# Editing a minibinder against the peroxiredoxin Rv1608c

The binder covers a surface of Rv1608c, a putative peroxiredoxin from Mycobacterium tuberculosis, with two main parts: a short, leucine-rich helix flanked by positive charges, and a loop carrying a phenylalanine among polar residues. All structures and binding effects described here are computed, and none is measured.

Target sequence: MKTGDTVADFELPDQTGTPRRLSVLLSDGPVVLFFYPAAMTPGCTKEACHFRDLAKEFAEVRASRVGISTDPVRKQAKFAEVRRFDYPLLSDAQGTVAAQFGVKRGLLGKLMPVKRTTFVIDTDRKVLDVISSEFSMDAHADKALATLRAIRSG

Starting binder: GLSREEFREIARIVFRLMAELFKRAKTREEREKLIRLFAGFIEFVLQHGGEEFEEDYERLDEIDEEFEARQ

Modelled complex:
Amino acid sequence: MKTGDTVADFELPDQTGTPRRLSVLLSDGPVVLFFYPAAMTPGCTKEACHFRDLAKEFAEVRASRVGISTDPVRKQAKFAEVRRFDYPLLSDAQGTVAAQFGVKRGLLGKLMPVKRTTFVIDTDRKVLDVISSEFSMDAHADKALATLRAIRSG
Amino acid sequence: GLSREEFREIARIVFRLMAELFKRAKTREEREKLIRLFAGFIEFVLQHGGEEFEEDYERLDEIDEEFEARQ
């Protein structure tokens, strides 16, 4: 999945078990979908907290923040409860959506099920940007926001 | 103790060894054994390393994808 590609619609449960469909999320504006390898780990916590802390900035560009991992709903619920996330954490327990985006790992997936990757998706389901970094936890939100700001000003 | 530069140098040597061993593994079983052998190192670098290891992880992902494509 790369910039300019069209994302097929999908539906996954969030941390409360509520079904969330990409097309419905996009009706409110662009979606920043960030894949993380495992809930409750230090890196994923730092990344998700940074997205949380930028709530005002993402609201200013009318974008929804959506986390996604292969963790089950109950683990996403605990992650969101402990860190007070104000956005959906989607459970892709079968890795089907991760495979659709090309971020599902093969044998290394026993340790790191998905590549740490963020997709900025416009309302027409086109990918505007792809941010890939295993170690730059702040870069995912920062670069997504920069892309959305550039589009609004242009 | 090890300085950050010494850790970086040692870690890159281990990454080169890992990459070579993963390339030489012919079966899924051989790959699984290598993953178990290096799991602690991989997790340690994810937890304590930084951006300087991005290319090393990208290389491991490429090797993993090449193996999966052969299956």

The binder has 71 residues and meets the target mainly through helices 2 and 3. Residues numbered above 100 are the target's, and the rest are the binder's unless stated otherwise. Each mutant is made from, and compared with, the best design so far, called the parent.

## K33R+I35V+L46G

In helix 2, K33 has no steady target contact, I35 rests on L107 and L111, and L46 meets M112 and F135. Could K33R+I35V+L46G give a tighter hold?

No, the predicted hold stays similar. V35 keeps both leucines, while G46 only grazes F135, suggesting that a large side chain at 46 is dispensable.

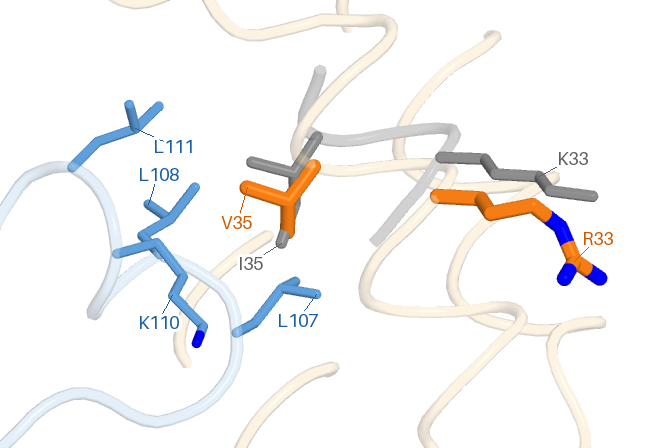
I35V and K33R beside target L107, K110 and L111, with old side chains gray, new ones orange and target residues blue. Dashes in these pictures mark polar contacts in a single prediction; some don't hold up in repeat predictions, and the text doesn't count them.

## I42H+L46E+F53D

I42 touches L111, L46 touches M112 and F135, and F53 in helix 3 also lies against F135. Is I42H+L46E+F53D a stronger or weaker binder than the parent?

It is predicted to be far weaker, with no reliable bound arrangement. Three polar replacements probably leave these hydrophobic target residues without suitable partners.

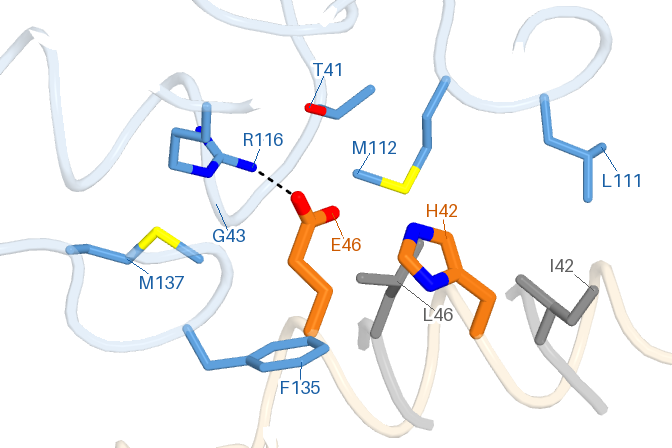
L46E and I42H near target L111, M112 and F135.

## A39I+E43M+D64V

In helix 2, A39 sits against L111 and E43 brushes it. D64 in helix 3 hydrogen-bonds to the backbone of G106, L107 and L108. In what direction, if any, would A39I+E43M+D64V move binding?

Downward, by prediction, and the binder's placement becomes uncertain. Valine cannot make the aspartate's hydrogen bonds, though added bulk at 39 may also contribute.

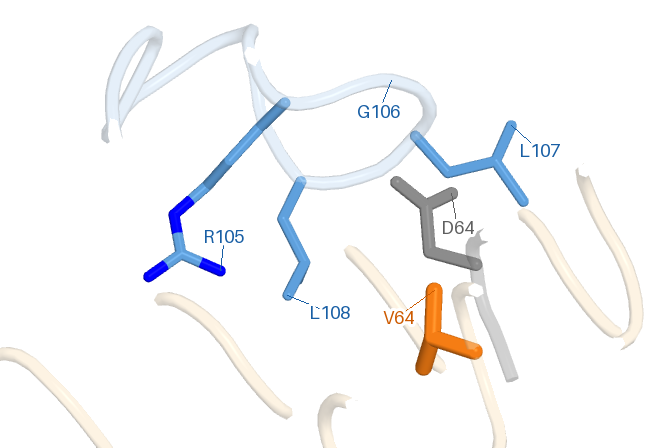
D64V beside target G106, L107 and L108.

## D64F

D64F changes only the aspartate that holds this stretch of backbone. Is it worth synthesizing for tighter binding?

No, it is expected to bind worse, and no dependable complex emerges. A carboxylate suits the exposed backbone NH groups at the start of a helix, and a hydrophobic ring apparently cannot compensate, even beside leucines.

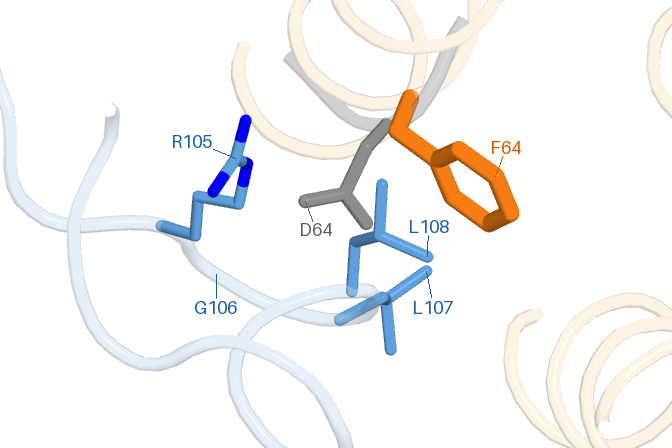
D64F beside target R105 through L108.

## V45Y+D64H+E65R

V45 in helix 2 touches F135, D64 holds the target backbone, and E65 forms a salt bridge with K115. Would a colleague be justified in thinking V45Y+D64H+E65R binds more poorly?

Yes, predicted binding is far poorer. The new contacts are uncertain, but losing the D64 carboxylate and placing a positive charge near K115 are both plausible costs.

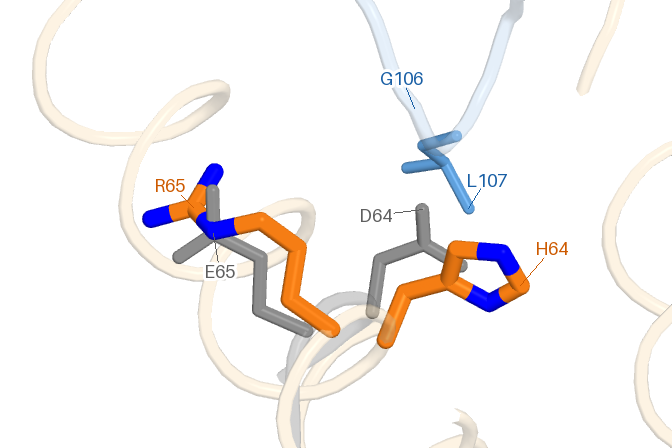
D64H and E65R near target G106 and L107, with the old binder overlaid on the new pose.

## R28Y+D61Y+D64V

R28 in helix 2 leans on L107. In helix 3, D61 pairs with R105 and D64 bonds to the adjoining backbone. Could R28Y+D61Y+D64V tighten the hold?

No, the computed hold is far looser, without a trustworthy pose. Removing two acids from a face that meets positive charges and backbone NH groups probably contributes.

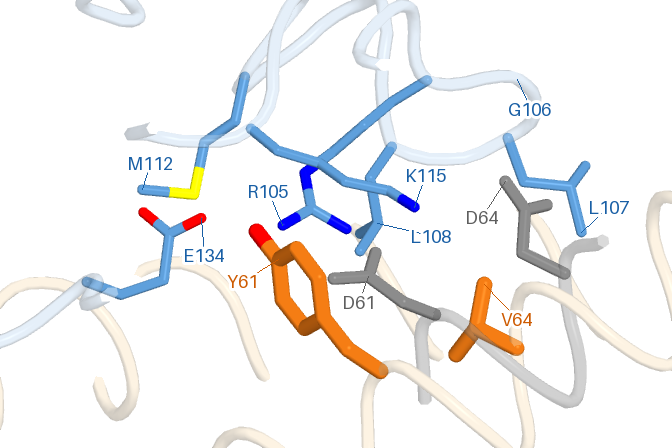
D64V and D61Y near target R105, G106, L107 and K115.

## D61E

D61 forms its salt bridge with R105 while lying against K115. Is D61E stronger or weaker than the parent?

Weaker, in the prediction, with no clear placement. The charge is unchanged, so the longer side chain may position it less well.

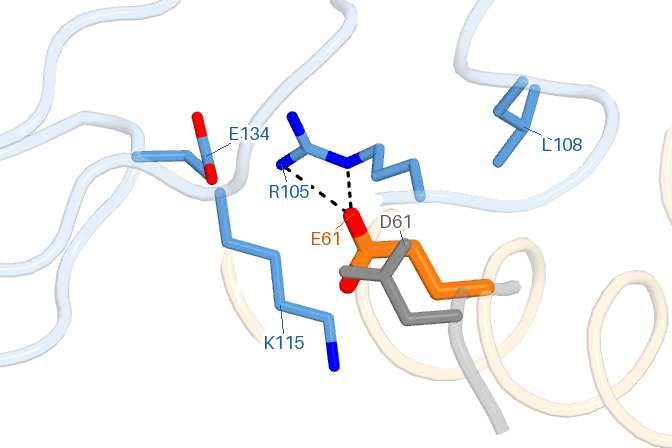
D61E among target R105, K115 and E134.

## R31A+L46D+Y57M

R31 in helix 2 contacts L107, while L46 and helix 3's Y57 both meet M112 and F135. Which way, if any, would R31A+L46D+Y57M move binding?

Predicted binding moves upward, and this mutant becomes the parent. A31 scarcely reaches L107, D46 keeps F135, and M57 lies against M112, E134 and F135. Elsewhere, F22 reaches L108 and E54 bonds to the S136 backbone. Flexible methionine may fit better than a rigid ring, but no single edit can take the credit.

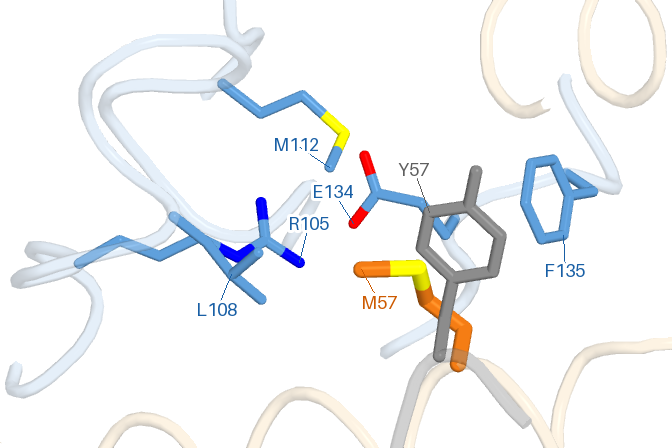
Y57M beside target M112, E134 and F135.

## G50A+E54Y+E68N

G50, in the loop before helix 3, grazes F135. E54 hydrogen-bonds to S133 and the backbone from E134 to S136, while E68 touches G106 and bonds to the L107 backbone. Is G50A+E54Y+E68N worth making for tighter binding?

No, it is predicted to bind far worse, and its pose is unresolved. Tyrosine probably cannot reproduce E54's hydrogen bonds, although the other edits may share the blame.

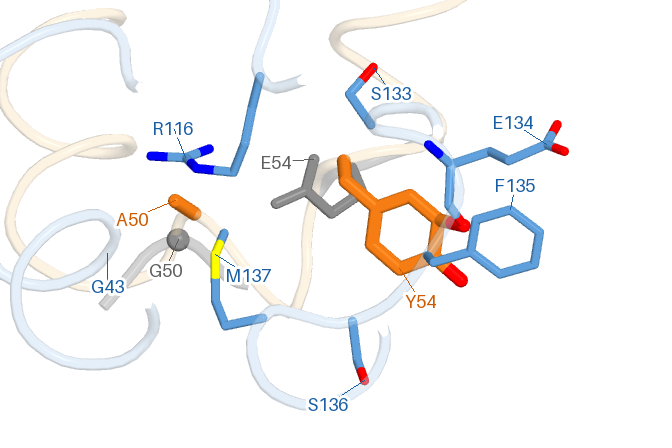
E54Y and G50A near target S133 through S136, with the old binder overlaid on the new pose.

## I35F+E51H+D64S

I35 contacts L107, L108 and L111, E51 in helix 3 touches F135 and S136, and D64 holds the backbone from G106 to L108. If a colleague expects poorer binding from I35F+E51H+D64S, does the prediction agree?

Yes, by a large margin. S64 touches L107 and L108 without the hydrogen bonds, F35 loses L107, and H51 keeps only F135. E32's salt bridge with K110 also disappears. Together, these losses likely loosen the grip on the target helix.

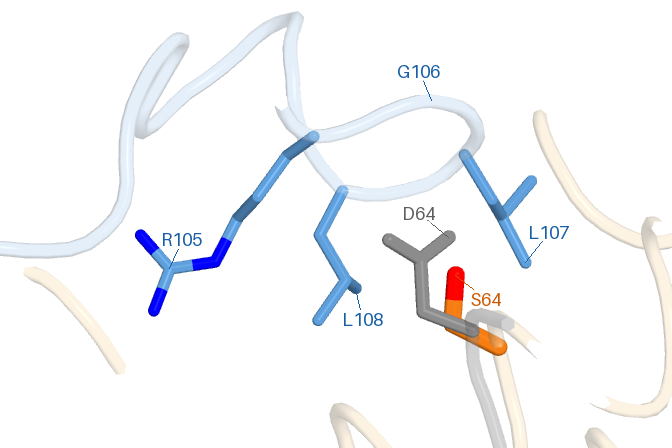
D64S beside target G106, L107 and L108.

## E54D

E54, early in helix 3, bonds to S133 and the loop backbone and lies against F135. Could E54D give a tighter hold?

Yes, the modelled hold is tighter, and the edit is carried forward. D54 keeps the bonds to S133 and the E134 and F135 backbone, and F15 now reaches F135. Although the bond to S136 is lost, the shorter acid may let the loop settle closer to the binder.

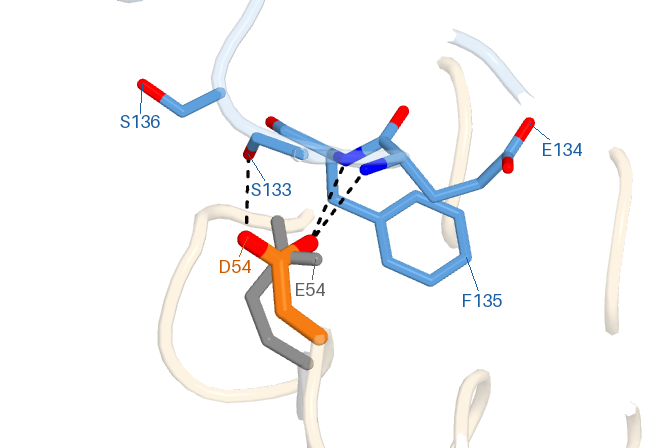
E54D beside target S133, E134 and F135.

## R28M

R28 rests against L107. Is R28M a stronger or weaker binder than the parent?

Neither: it is predicted to be about on par, so R28 stays. M28 also touches L107, suggesting that arginine's hydrocarbon stem already does the same job.

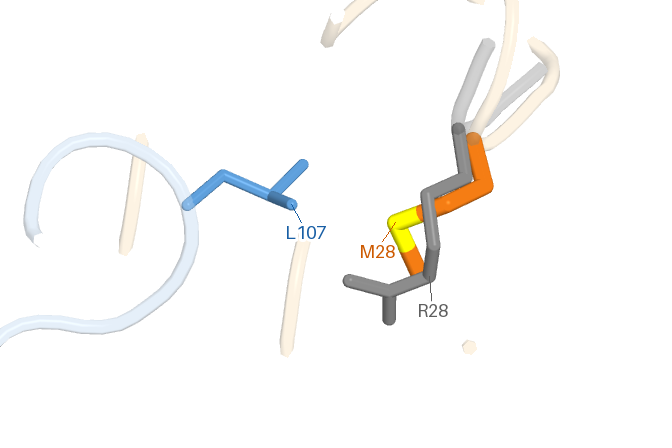
R28M beside target L107.

## R28I+I35V+Q47A

Along helix 2, R28 meets L107, I35 meets L107, L108 and L111, and Q47 meets the target's P42. In what direction, if any, would R28I+I35V+Q47A shift binding?

Computed binding stays put, and the parent is retained. I28 only brushes L107, V35 keeps just L111, and A47 still touches target P42. A new backbone hydrogen bond between G50 and F135 may help offset the lost packing.

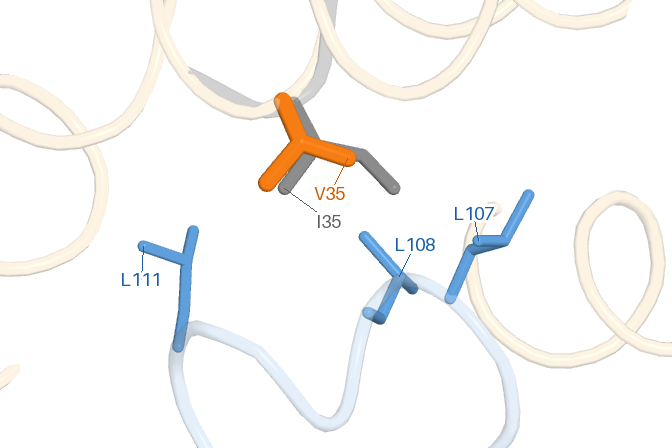
I35V among target L107, L108 and L111.

## E68L

E68, near the end of helix 3, touches G106 and hydrogen-bonds to the L107 backbone. Is E68L worth synthesizing for tighter binding?

Yes, likely so: predicted binding improves, and this becomes the parent. L68 gives up the hydrogen bond but lies against both G106 and L107. Covering the target leucine with a hydrophobic side chain appears to be the better trade.

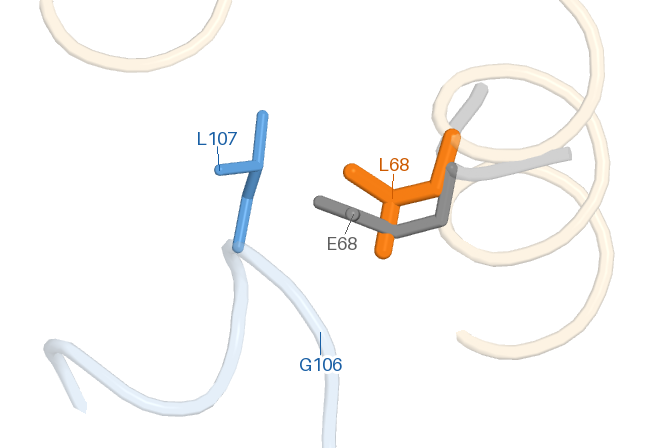
E68L beside target G106 and L107.

## D46L

In this parent, D46 forms a salt bridge with R116 and touches F135. Is it true, as a colleague might think, that D46L binds more poorly?

No, predicted binding is comparable, and D46 stays. L46 meets M112 and F135, apparently exchanging the salt bridge for packing of similar value.

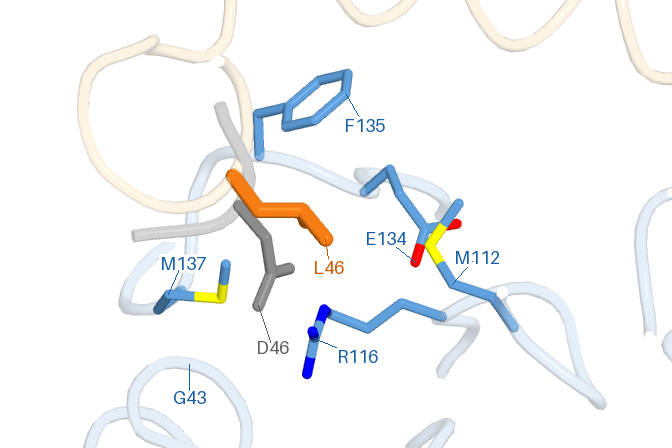
D46L among target M112, R116 and F135.

## A39L+Q47Y+L68W

A39 sits against L111, Q47 against the target's P42, and L68 against G106 and L107. Could A39L+Q47Y+L68W tighten the hold?

No, the expected hold is far looser, and the binder cannot be placed reliably. Every edit adds bulk, so crowding is plausible, but its location is unknown.

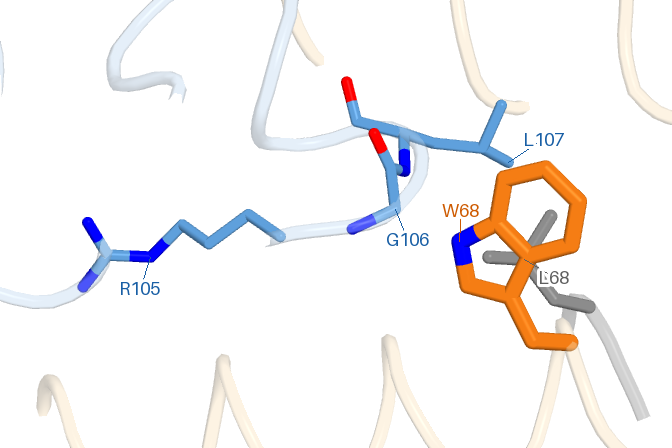
L68W beside target R105, G106 and L107.

## D54E+M57Y+L68E

D54 bonds to S133 and the loop backbone, M57 contacts M112, E134 and F135, and L68 covers G106 and L107. Is D54E+M57Y+L68E, which restores their starting residues, stronger or weaker than the parent?

Far weaker, by prediction. E54 and Y57 keep much the same partners, E68 returns to bonding with the L107 backbone, and V45 loses F135. The direction fits the single edits at 54 and 68, though contacts alone do not explain the size.

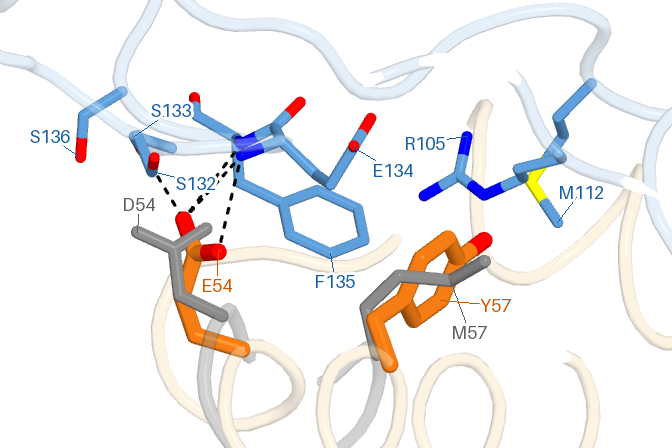
D54E and M57Y near target M112, S133, E134 and F135.

## I35V

I35 nestles among L107, L108 and L111. Which way, if any, would I35V alone move binding?

Downward, according to the prediction. V35 keeps only L108, and E32 loses its salt bridge with K110. Isoleucine's extra carbon may help span the leucines. Valine is tolerated in two earlier combinations, so its cost seems to depend on the accompanying residues.

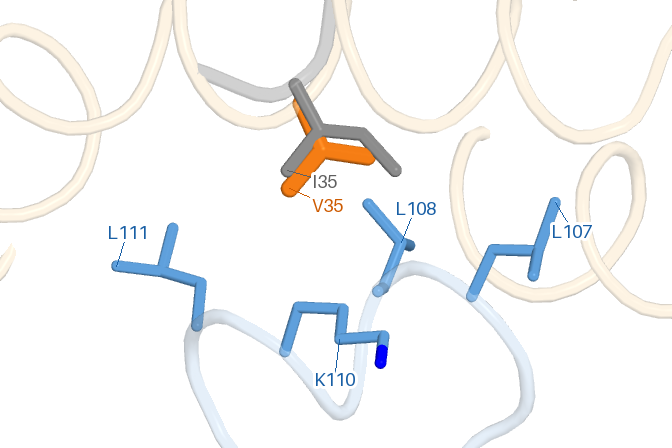
I35V beside target L107, L108, K110 and L111.

## L68S

L68 lies over G106 and L107. Is L68S worth making for tighter binding?

No, it is expected to bind worse. S68 only skims G106 and no longer reaches L107, supporting the idea that this position benefits from hydrophobic packing.

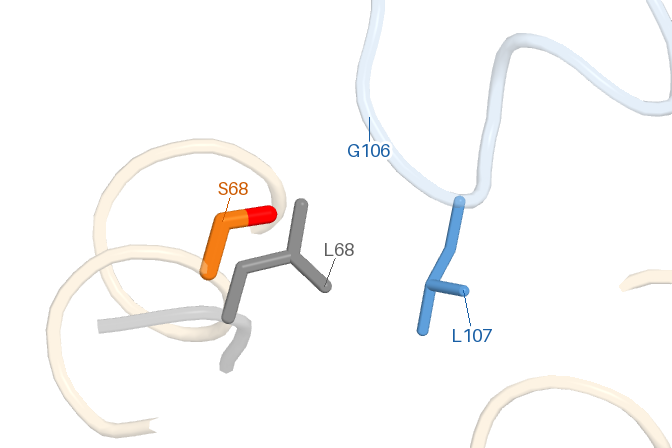
L68S beside target G106 and L107.

## The resulting design and what the target favors

The best design is the E68L mutant, which carries R31A+L46D+E54D+Y57M+E68L relative to the start. It is predicted to bind far better than the starting binder, with a confidently modelled interface.

Final binder: GLSREEFREIARIVFRLMAELFKRAKTREEAEKLIRLFAGFIEFVDQHGGEEFDEDMERLDEIDEEFLARQ

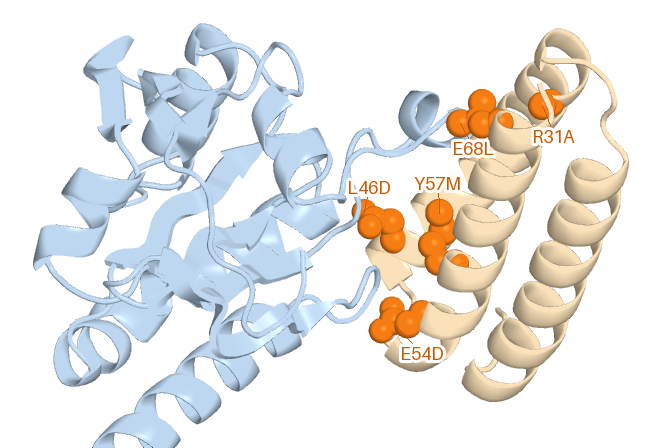
The final complex, with the target pale blue, the binder pale orange and side chains that differ from the start as orange spheres.

The predictions favor short acids along binder helix 3: D54 for target S133 and the adjoining loop backbone, D61 for R105, and D64 for the backbone from G106 to L108. Aspartate outperforms glutamate at both 54 and 61, and every mutant that replaces D64 has weaker predicted binding.

Around these acids, they favor moderately sized hydrophobic side chains. Binder I35, I42 and L68 cover the target's leucines, while V45, F53 and M57 surround F135. Single edits support the choices at 35 and 68, whereas the others rest on contacts and combined edits. Binder E32 and E65 add salt bridges to K110 and K115. Positions 28 and 46 are more forgiving, accepting methionine and leucine respectively.

The predictions argue against removing or lengthening the helix 3 aspartates, trimming I35 or L68 on their own, making the hydrophobic patch broadly polar, and enlarging several contact residues at once.